Biochemist: What is the starting design, and how does it sit? The target is a eukaryotic NADPH-dependent FMN reductase-like domain-containing protein: MPDKTIALMLGSARTSGNARGLAAWLTSILDKQLNANTSGDSHDAFHIVLVDPTKSPHPLGPVVDGVRMPAMIRDPALYSSPAVREWSAFISSCSAVVVLTPQYNWGVPGELKNSFDHLYWEWRDKPVLIVTYGGHGGSKCAAQLKDILEGGLKMPVVEQPILITLPVEYIRADHRVPTDAPPPDFLQSYQEAVENAAQELKQLLSAPAKAVEH

The 72-residue minibinder starts as: MRELKIDPDSISISFNGYDEEDVRFVKGFLRLRYKGLLSDEEVEEVAARIMEAHKKNPGRPSSDSLRIKVKE

Predicted structure:
């Protein structure tokens, strides 16, 4: 069986920020939980793709088609931008999404929202786990994402978002979550929540597709 | 040189590019995911193998993104 692909979408690529260190920590837990008890017997295996918003096909640019909004595009060939067509193909190939994002200005960072805005049908029925971080856990961003992704894009959302409260030292320039060194102690209190979220994500991935009404 | 406890070909992650930040991400993932199974030197070796495989098939996140598996 080919592996099921999970996109880990970063909301920030600020140089010397917390995103990559948090991503390494998060991915290590998700990979272990999702692939636990995966033997050589054809059980599902999960492949996590880190999506850095500073690398191709990003930036996608503004949504510019005044005639065909994304909800009108069922055939990806109708996206006029090669970058958007590439993005559509990648998302279509994914079985689930994990969002790892800071809160910017009480909400969803603009580049992350733009990545969602370019597509529509590709998101439908794909489970999503919301992980936010910030001085207050990114709670405003998480609430907005749930409304957008579950309500607007019809993605099944893992019930409890993970809201990582960064100690003040990690918001200022002095401290950062390291990428290739032991994670700070404050992340230990989120371990169980991430493990539980991974199991819920796995359950959502195993559920039958919603029945088509006849 | 002793045999690795983890098969480098069984690591199942990828990324939408290649640079020094990607190398650091891979090493960080390995140290955390396989804590107690890989020494620091083994992390360097496995990361190098992953990056080499990725380099042979460079690119963006797409339906054919490269994957490397490390056996547990």
């Amino acid at each position: 069986m080919p592996d099921k692909t999970i996109a880990l979408m970063l909301g920030s690529a600020r140089t010397s920020g917390n995103a990559r260190g948090l991503a390494a920590w998060l991915t290590s837990i998700l990979d272990k939980q999702l692939n636990a008890n995966t033997s050589g017997d054809s059980h599902d295996a999960f492949h996590i793709v880190l999506v850095d918003p500073t690398k191709s096909p990003h930036p996608l640019g503004p949504v510019v088609d005044g005639v065909r909004m994304p909800a009108m595009i069922r055939d990806p060939a109708l996206y006029s931008s090669p970058a958007v067509r590439e993005w559509s193909a990648f998302i279509s190939s994914c079985s689930a999404v994990v969002v790892l994002t800071p809160q910017y200005n009480w909400g969803v960072p603009g580049e992350l929202k733009n990545s969602f805005d370019h597509l529509y049908w590709e998101w439908r029925d794909k489970p999503v786990l919301i992980v936010t971080y910030g001085g207050h856990g990114g709670s405003k961003c998480a609430a907005q994402l749930k409304d957008i992704l579950e309500g607007g894009l019809k993605m099944p959302v893992v019930e409890q978002p993970i809201l990582i409260t960064l100690p003040v030292e990690y918001i200022r320039a002095d401290h950062r979550v390291p990428t290739d060194a032991p994670p700070p102690d404050f992340l230990q209190s989120y371990q169980e929540a991430v493990e539980n979220a991974a199991q819920e994500l796995k359950q959502l991935l195993s559920a039958p597709a919603k029945a088509v009404e006849h | 040189m002793r045999e690795l406890k983890i098969d480098p070909d069984s690591i199942s992650i990828s990324f939408n590019g290649y640079d020094e930040e990607d190398v650091r991400f891979v090493k960080g993932f390995l140290r955390l995911r396989y804590k107690g199974l890989l020494s620091d030197e083994e992390v360097e070796e496995v990361a190098a193998r992953i990056m080499e495989a990725h380099k042979k098939n460079p690119g963006r996140p797409s339906s054919d993104s490269l994957r490397i598996k490390v056996k547990e």

Structural biologist: All structures and outcomes here are computed, not measured. A binder loop pairs its backbone with the target strand at Ile48 and Leu50. On the binder's first helix, Phe25, Phe29 and Leu32 cover a target helix. Binder Asp19 and Asp22 form salt bridges with target Lys55, and binder Arg33 with target Asp31.

Biochemist: With that as the baseline, the first trial changes binder Ser12 to Met and Arg33 to Lys. What happens?

Structural biologist: The pair is predicted to be harmless but no improvement, so the baseline stays. In a shifted pose, Met12 keeps the strand pairing and reaches target Val49, while Lys33 retains only the salt bridge.

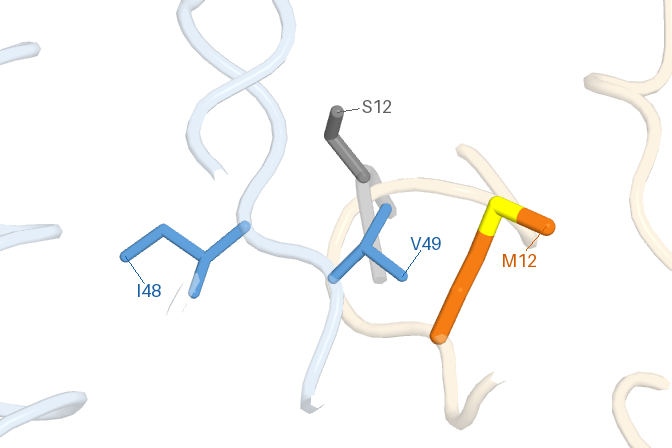
Ser12 to Met, with the old side chain gray, the new one orange, and target Ile48 and Val49 blue. Only one of the repeated predictions is pictured each time, with dashes for its possible hydrogen bonds; the description keeps to bonds found in a majority of the models.

Biochemist: What about Phe25 to Asn with Ser62 to Val?

Structural biologist: The modelled interaction gets far weaker, with no reliable placement. Ser62 has no steady contact, so the likelier cause is losing Phe25's hydrophobic fit against target Ala23, Ala24 and Leu50.

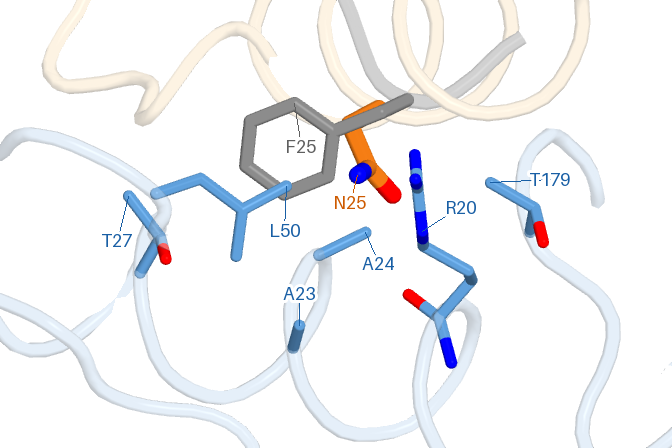
Phe25 to Asn, with target Ala23, Ala24 and Leu50.

Biochemist: And Asn16 to Asp with Arg24 to Lys?

Structural biologist: This is expected to be a stronger binder and becomes the baseline. Position 16 gives up its backbone pairing with target Leu50, but the pose shifts and binder Ser12 takes it over. Binder Ile11 gains target Thr27 and Ile48, while Lys24 still meets target Thr179. Neither substitution can be credited alone.

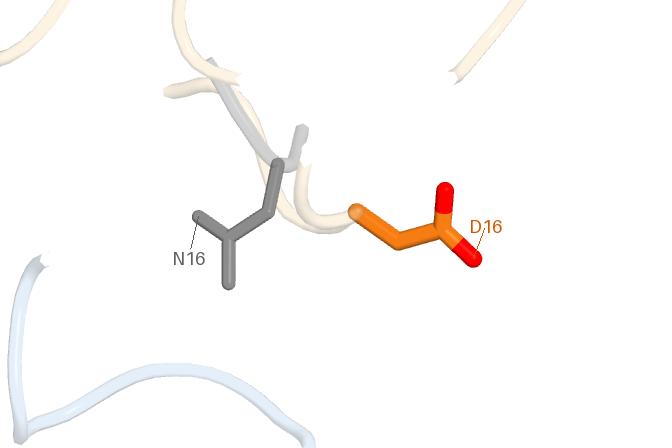
Asn16 to Asp, with no target residue near enough to draw.

Biochemist: Next come Ile11 to Pro, Ile13 to Thr, Lys24 to Arg and Lys27 to Gly.

Structural biologist: They are predicted to weaken binding greatly, leaving the pose uncertain. Threonine may poorly replace Ile13 against target Leu50 and Lys55, and glycine may loosen the binder's helix.

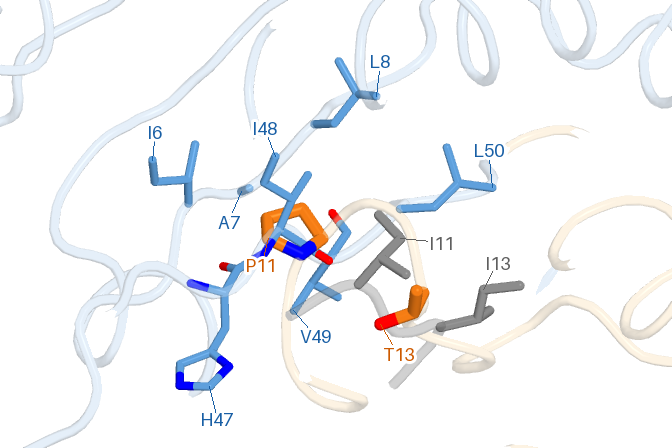
Ile13 to Thr and Ile11 to Pro, with target His47 through Leu50.

Biochemist: How do Ser14 to Met, Gly17 to Lys, Glu21 to Ser and Asp22 to Leu fare?

Structural biologist: The set is predicted to be very harmful, and no dependable pose emerges. Leucine cannot keep Asp22's salt bridges to target Arg20 and Lys55, and the new lysine may repel Lys55.

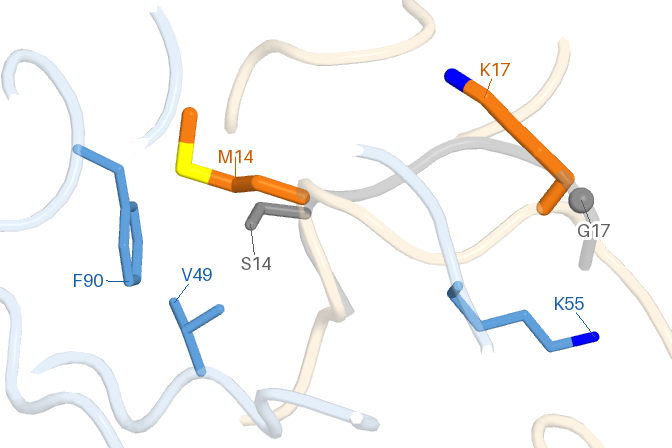
Ser14 to Met and Gly17 to Lys, with target Val49, Lys55 and Phe90.

Biochemist: What of Asp7 to Ala, Phe15 to Ser, Glu21 to Ile and Lys24 to Tyr?

Structural biologist: A much weaker binder is expected, its placement unclear. Among several possible causes, serine removes the Phe15 ring that rests against target Ser56, Pro57 and Phe90.

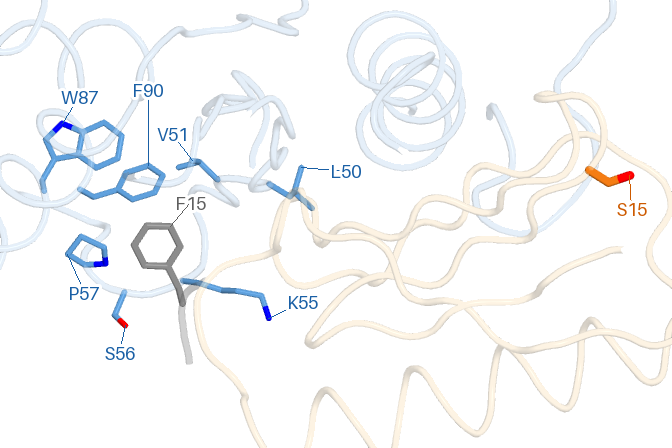
Phe15 to Ser, with target Ser56, Pro57 and Phe90.

Biochemist: Another trial combines Asp7 to Asn, Asp9 to Asn, Ile11 to Pro and Pro61 to Val.

Structural biologist: The modelled interaction gets stronger, and all four loop substitutions enter the baseline. Asn7 hydrogen-bonds to target Asp3, perhaps helped by the removal of negative charge. Asn9 stays against target His47 and Pro11 against target Thr27, while Val61 has no steady partner. Binder Ser10 gains a hydrogen bond to target Asp31.

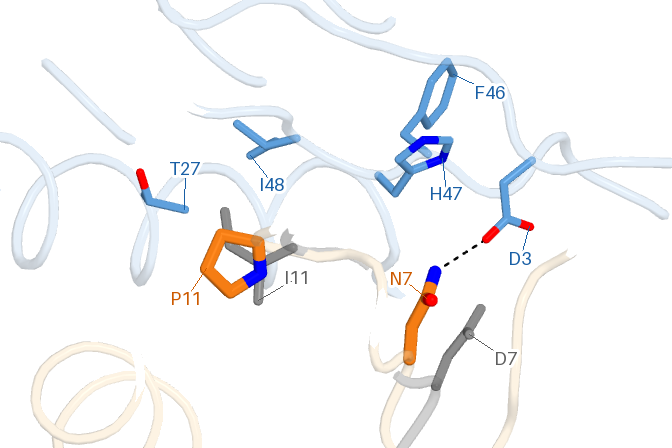
Ile11 to Pro and Asp7 to Asn, with target Asp3, Thr27 and His47.

Biochemist: Then Ile13 to Lys, Phe15 to Ser, Leu32 to Met and Arg33 to Lys?

Structural biologist: These are predicted to weaken binding sharply, with no settled pose. Two hydrophobic loop residues turn polar, plausibly costing contacts with target Leu50 and Phe90. Leu32's fit against target Trp25 and Pro183 may suffer too.

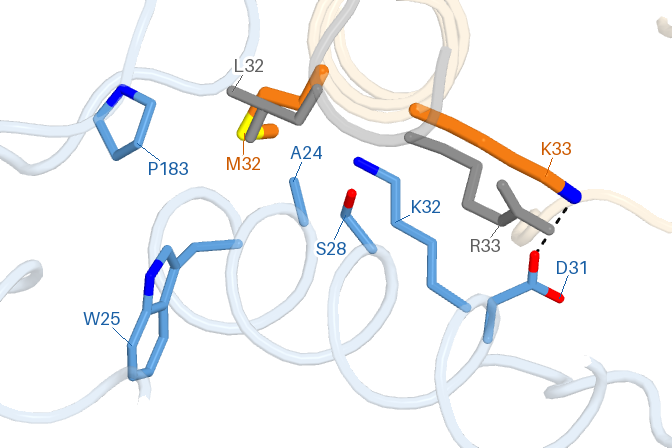
Leu32 to Met and Arg33 to Lys, with target Trp25, Asp31 and Pro183.

Biochemist: What do Asn9 to Ser and Ile13 to Tyr do?

Structural biologist: Predicted binding is about unchanged, and the baseline stands. The pose shifts, with Ser9 hydrogen-bonding to target Ile48 and position 13 trading target Leu50 and Lys55 for Val51, Pro57, Trp87 and Phe90. Gains and losses seem to cancel.

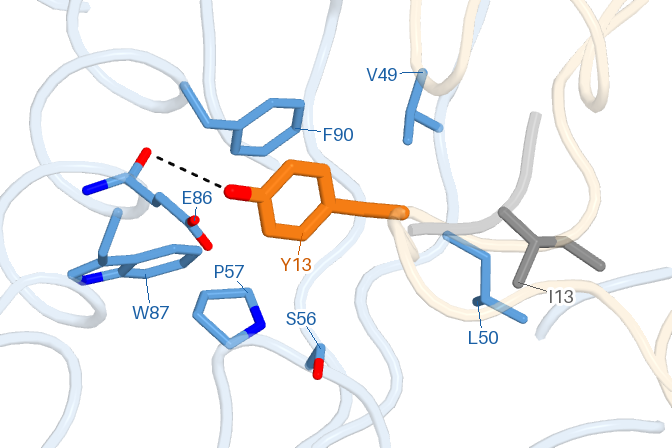
Ile13 to Tyr, with target Pro57, Trp87 and Phe90.

Biochemist: Consider Lys24 to Arg, Phe25 to Trp, Phe29 to Asn and Ser65 to His.

Structural biologist: The modelled interaction gets much weaker, and the binder cannot be placed reliably. Tryptophan may crowd Phe25's site, while asparagine removes the ring covering target Thr27, Ser28 and Asp31.

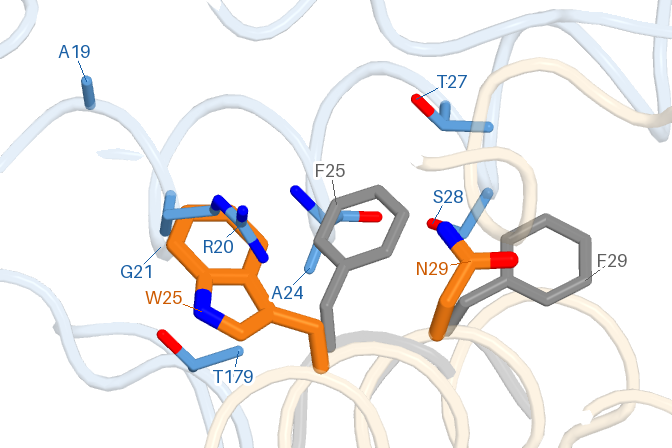
Phe25 to Trp and Phe29 to Asn, with target Ala24, Thr27 and Ser28.

Biochemist: How about Ser14 to Asp with Gly28 to Glu?

Structural biologist: That is predicted to be harmful. Glu28 leans on target Ala24 and Thr179, but position 14 loses its backbone pairing with target Leu50, and binder Asp16 its hydrogen bonds to target Ser56. The loop's losses probably outweigh the helix's gain.

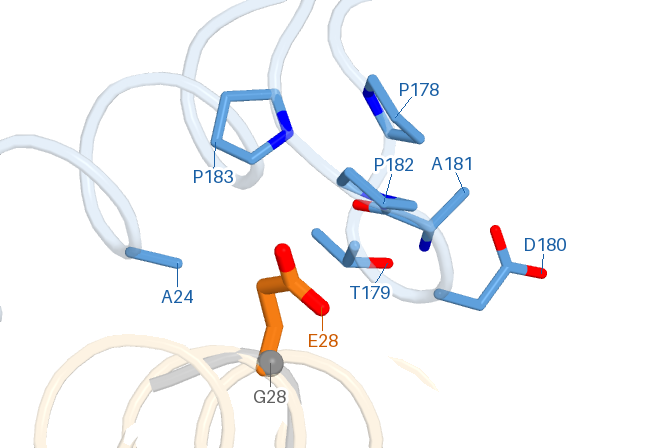
Gly28 to Glu, with target Ala24, Thr179 and Asp180.

Biochemist: And Asp22 to Val with Arg33 to Glu?

Structural biologist: A far weaker binder is expected, without a credible pose. Valine cannot form salt bridges with target Arg20 and Lys55, and glutamate would face a like charge at target Asp31.

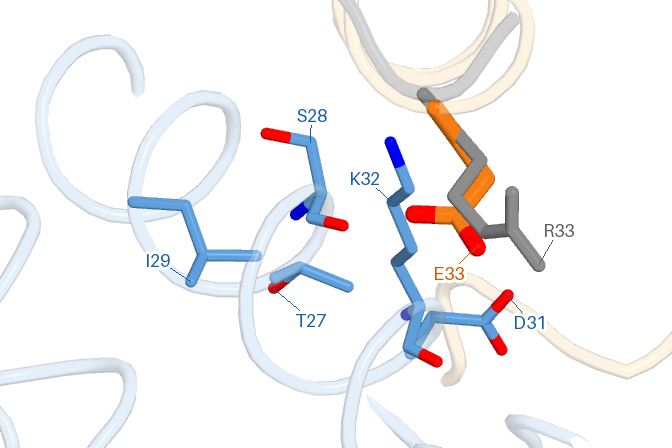
Arg33 to Glu, with target Ser28, Asp31 and Lys32.

Biochemist: What follows from Glu21 to Phe and Phe25 to Tyr?

Structural biologist: Together they are predicted to be very harmful, leaving the pose unresolved. Tyrosine may bury a hydroxyl in a largely nonpolar site, and replacing Glu21 removes an acid beside target Arg20.

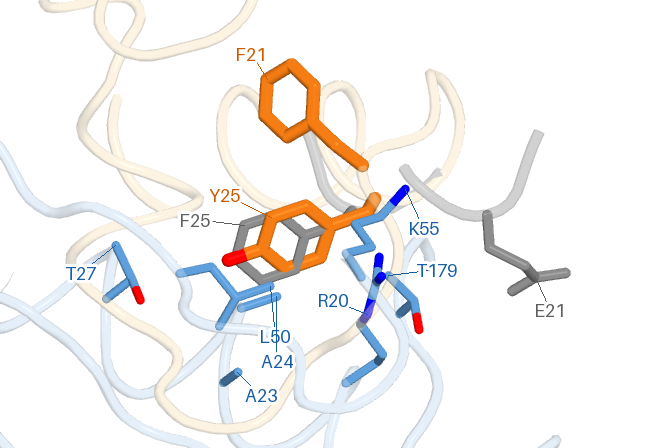
Phe25 to Tyr and Glu21 to Phe, with target Arg20, Ala24 and Leu50.

Biochemist: Now take Leu32 to Pro with Arg33 to Thr.

Structural biologist: Modelled binding weakens greatly, and no trustworthy placement remains. Proline probably disrupts the binder helix where it meets target Trp25 and Pro183, and threonine has no charge to offer target Asp31.

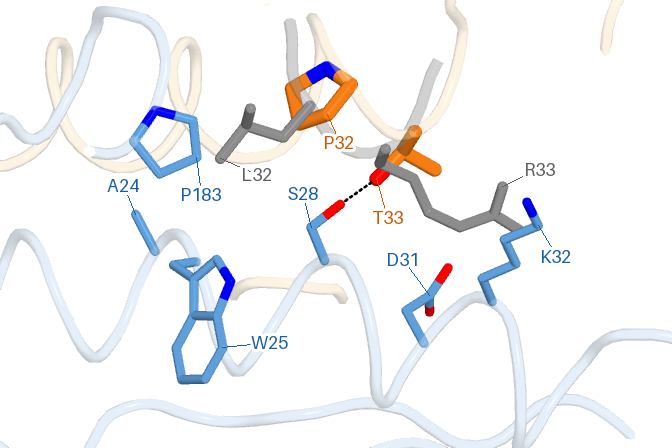
Arg33 to Thr and Leu32 to Pro, with target Trp25, Asp31 and Pro183.

Biochemist: What about Ser12 to Thr, Phe25 to Met, Tyr34 to Glu and Ser63 to Ala?

Structural biologist: This is expected to be a much weaker binder, again with an uncertain pose. Flexible methionine may fill Phe25's site poorly, and Glu34 could repel target Asp31, which the tyrosine only grazes.

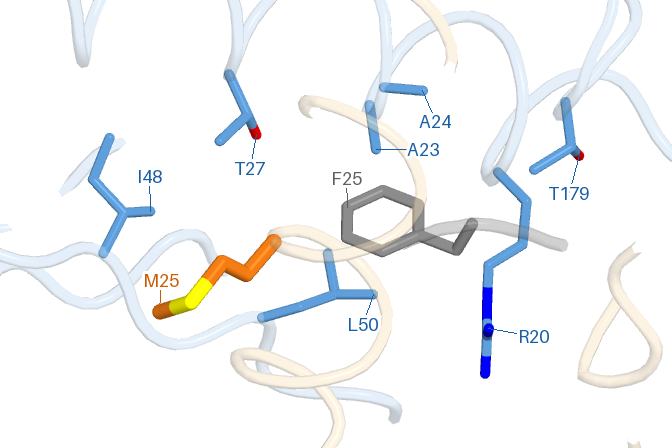
Phe25 to Met, with target Ala23, Ala24 and Leu50.

Biochemist: How do Ala53 to Ile and Ser65 to Leu turn out?

Structural biologist: They are predicted to strengthen binding and join the baseline. Neither position 53, in the second helix, nor 65, in a loop, steadily touches the target before or after, so their contacts don't explain it. Elsewhere, binder Phe15 gains target Ser56, and binder Val61 gains target His47.

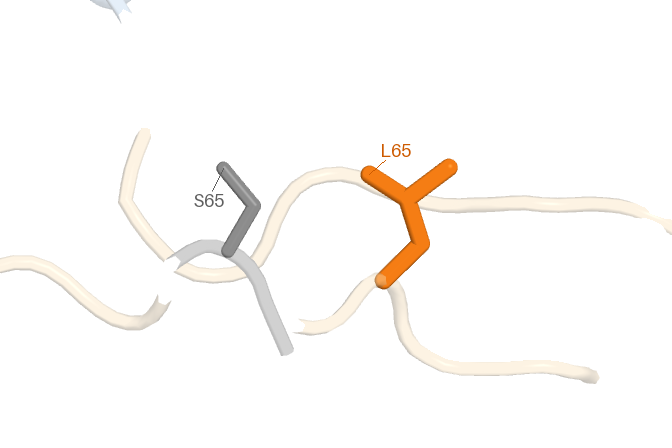
Ser65 to Leu, with no target residue near enough to draw.

Biochemist: And Ser12 to Met with Arg33 to Tyr?

Structural biologist: The modelled interaction gets far weaker. Met12 keeps the strand pairing, but Tyr33 replaces the salt bridge to target Asp31 with a hydrogen bond, and binder Asn7 and Ser10 lose contacts. Met12 is tolerated alongside Lys33 on the starting design, so the lost charge is the likelier cause.

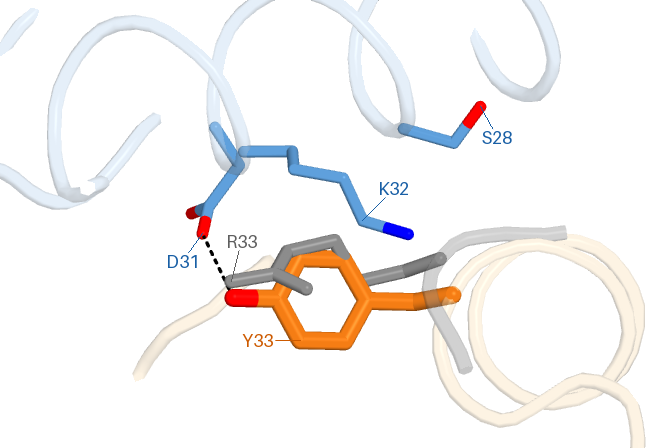
Arg33 to Tyr, with target Ser28, Asp31 and Lys32.

Biochemist: Which design is best overall?

Structural biologist: The one carrying Asn7, Asn9, Pro11, Asp16, Lys24, Ile53, Val61 and Leu65. It has a confidently modelled interface and is expected to be a far stronger binder than the start: MRELKINPNSPSISFDGYDEEDVKFVKGFLRLRYKGLLSDEEVEEVAARIMEIHKKNPGRVSSDLLRIKVKE

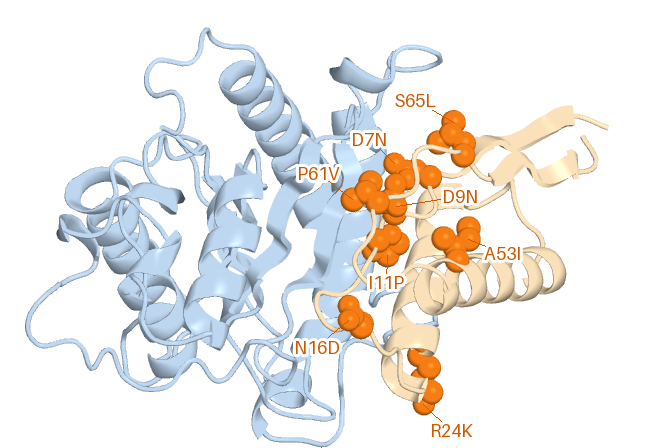
The final complex, with the target pale blue, the binder pale orange and side chains that differ from the start as orange spheres.

Biochemist: So what does this target want from a binder?

Structural biologist: The predictions favor a loop whose Ser12 and Ser14 pair their backbones with the target strand at Ile48 and Leu50, with large hydrophobic side chains at binder positions 13 and 15 and neutral hydrogen-bond donors at 7 and 9, near target Asp3. On the binder helix, they favor Phe25, Phe29 and Leu32 for packing, flanked by an acid at 22 for target Arg20 and Lys55 and a positive charge at 33 for target Asp31.

They disfavor replacing Phe25, even with another aromatic, removing either flanking charge, loosening the strand pairing, or adding proline or glycine to that helix. Because every trial combines substitutions, these preferences for single positions remain inferences.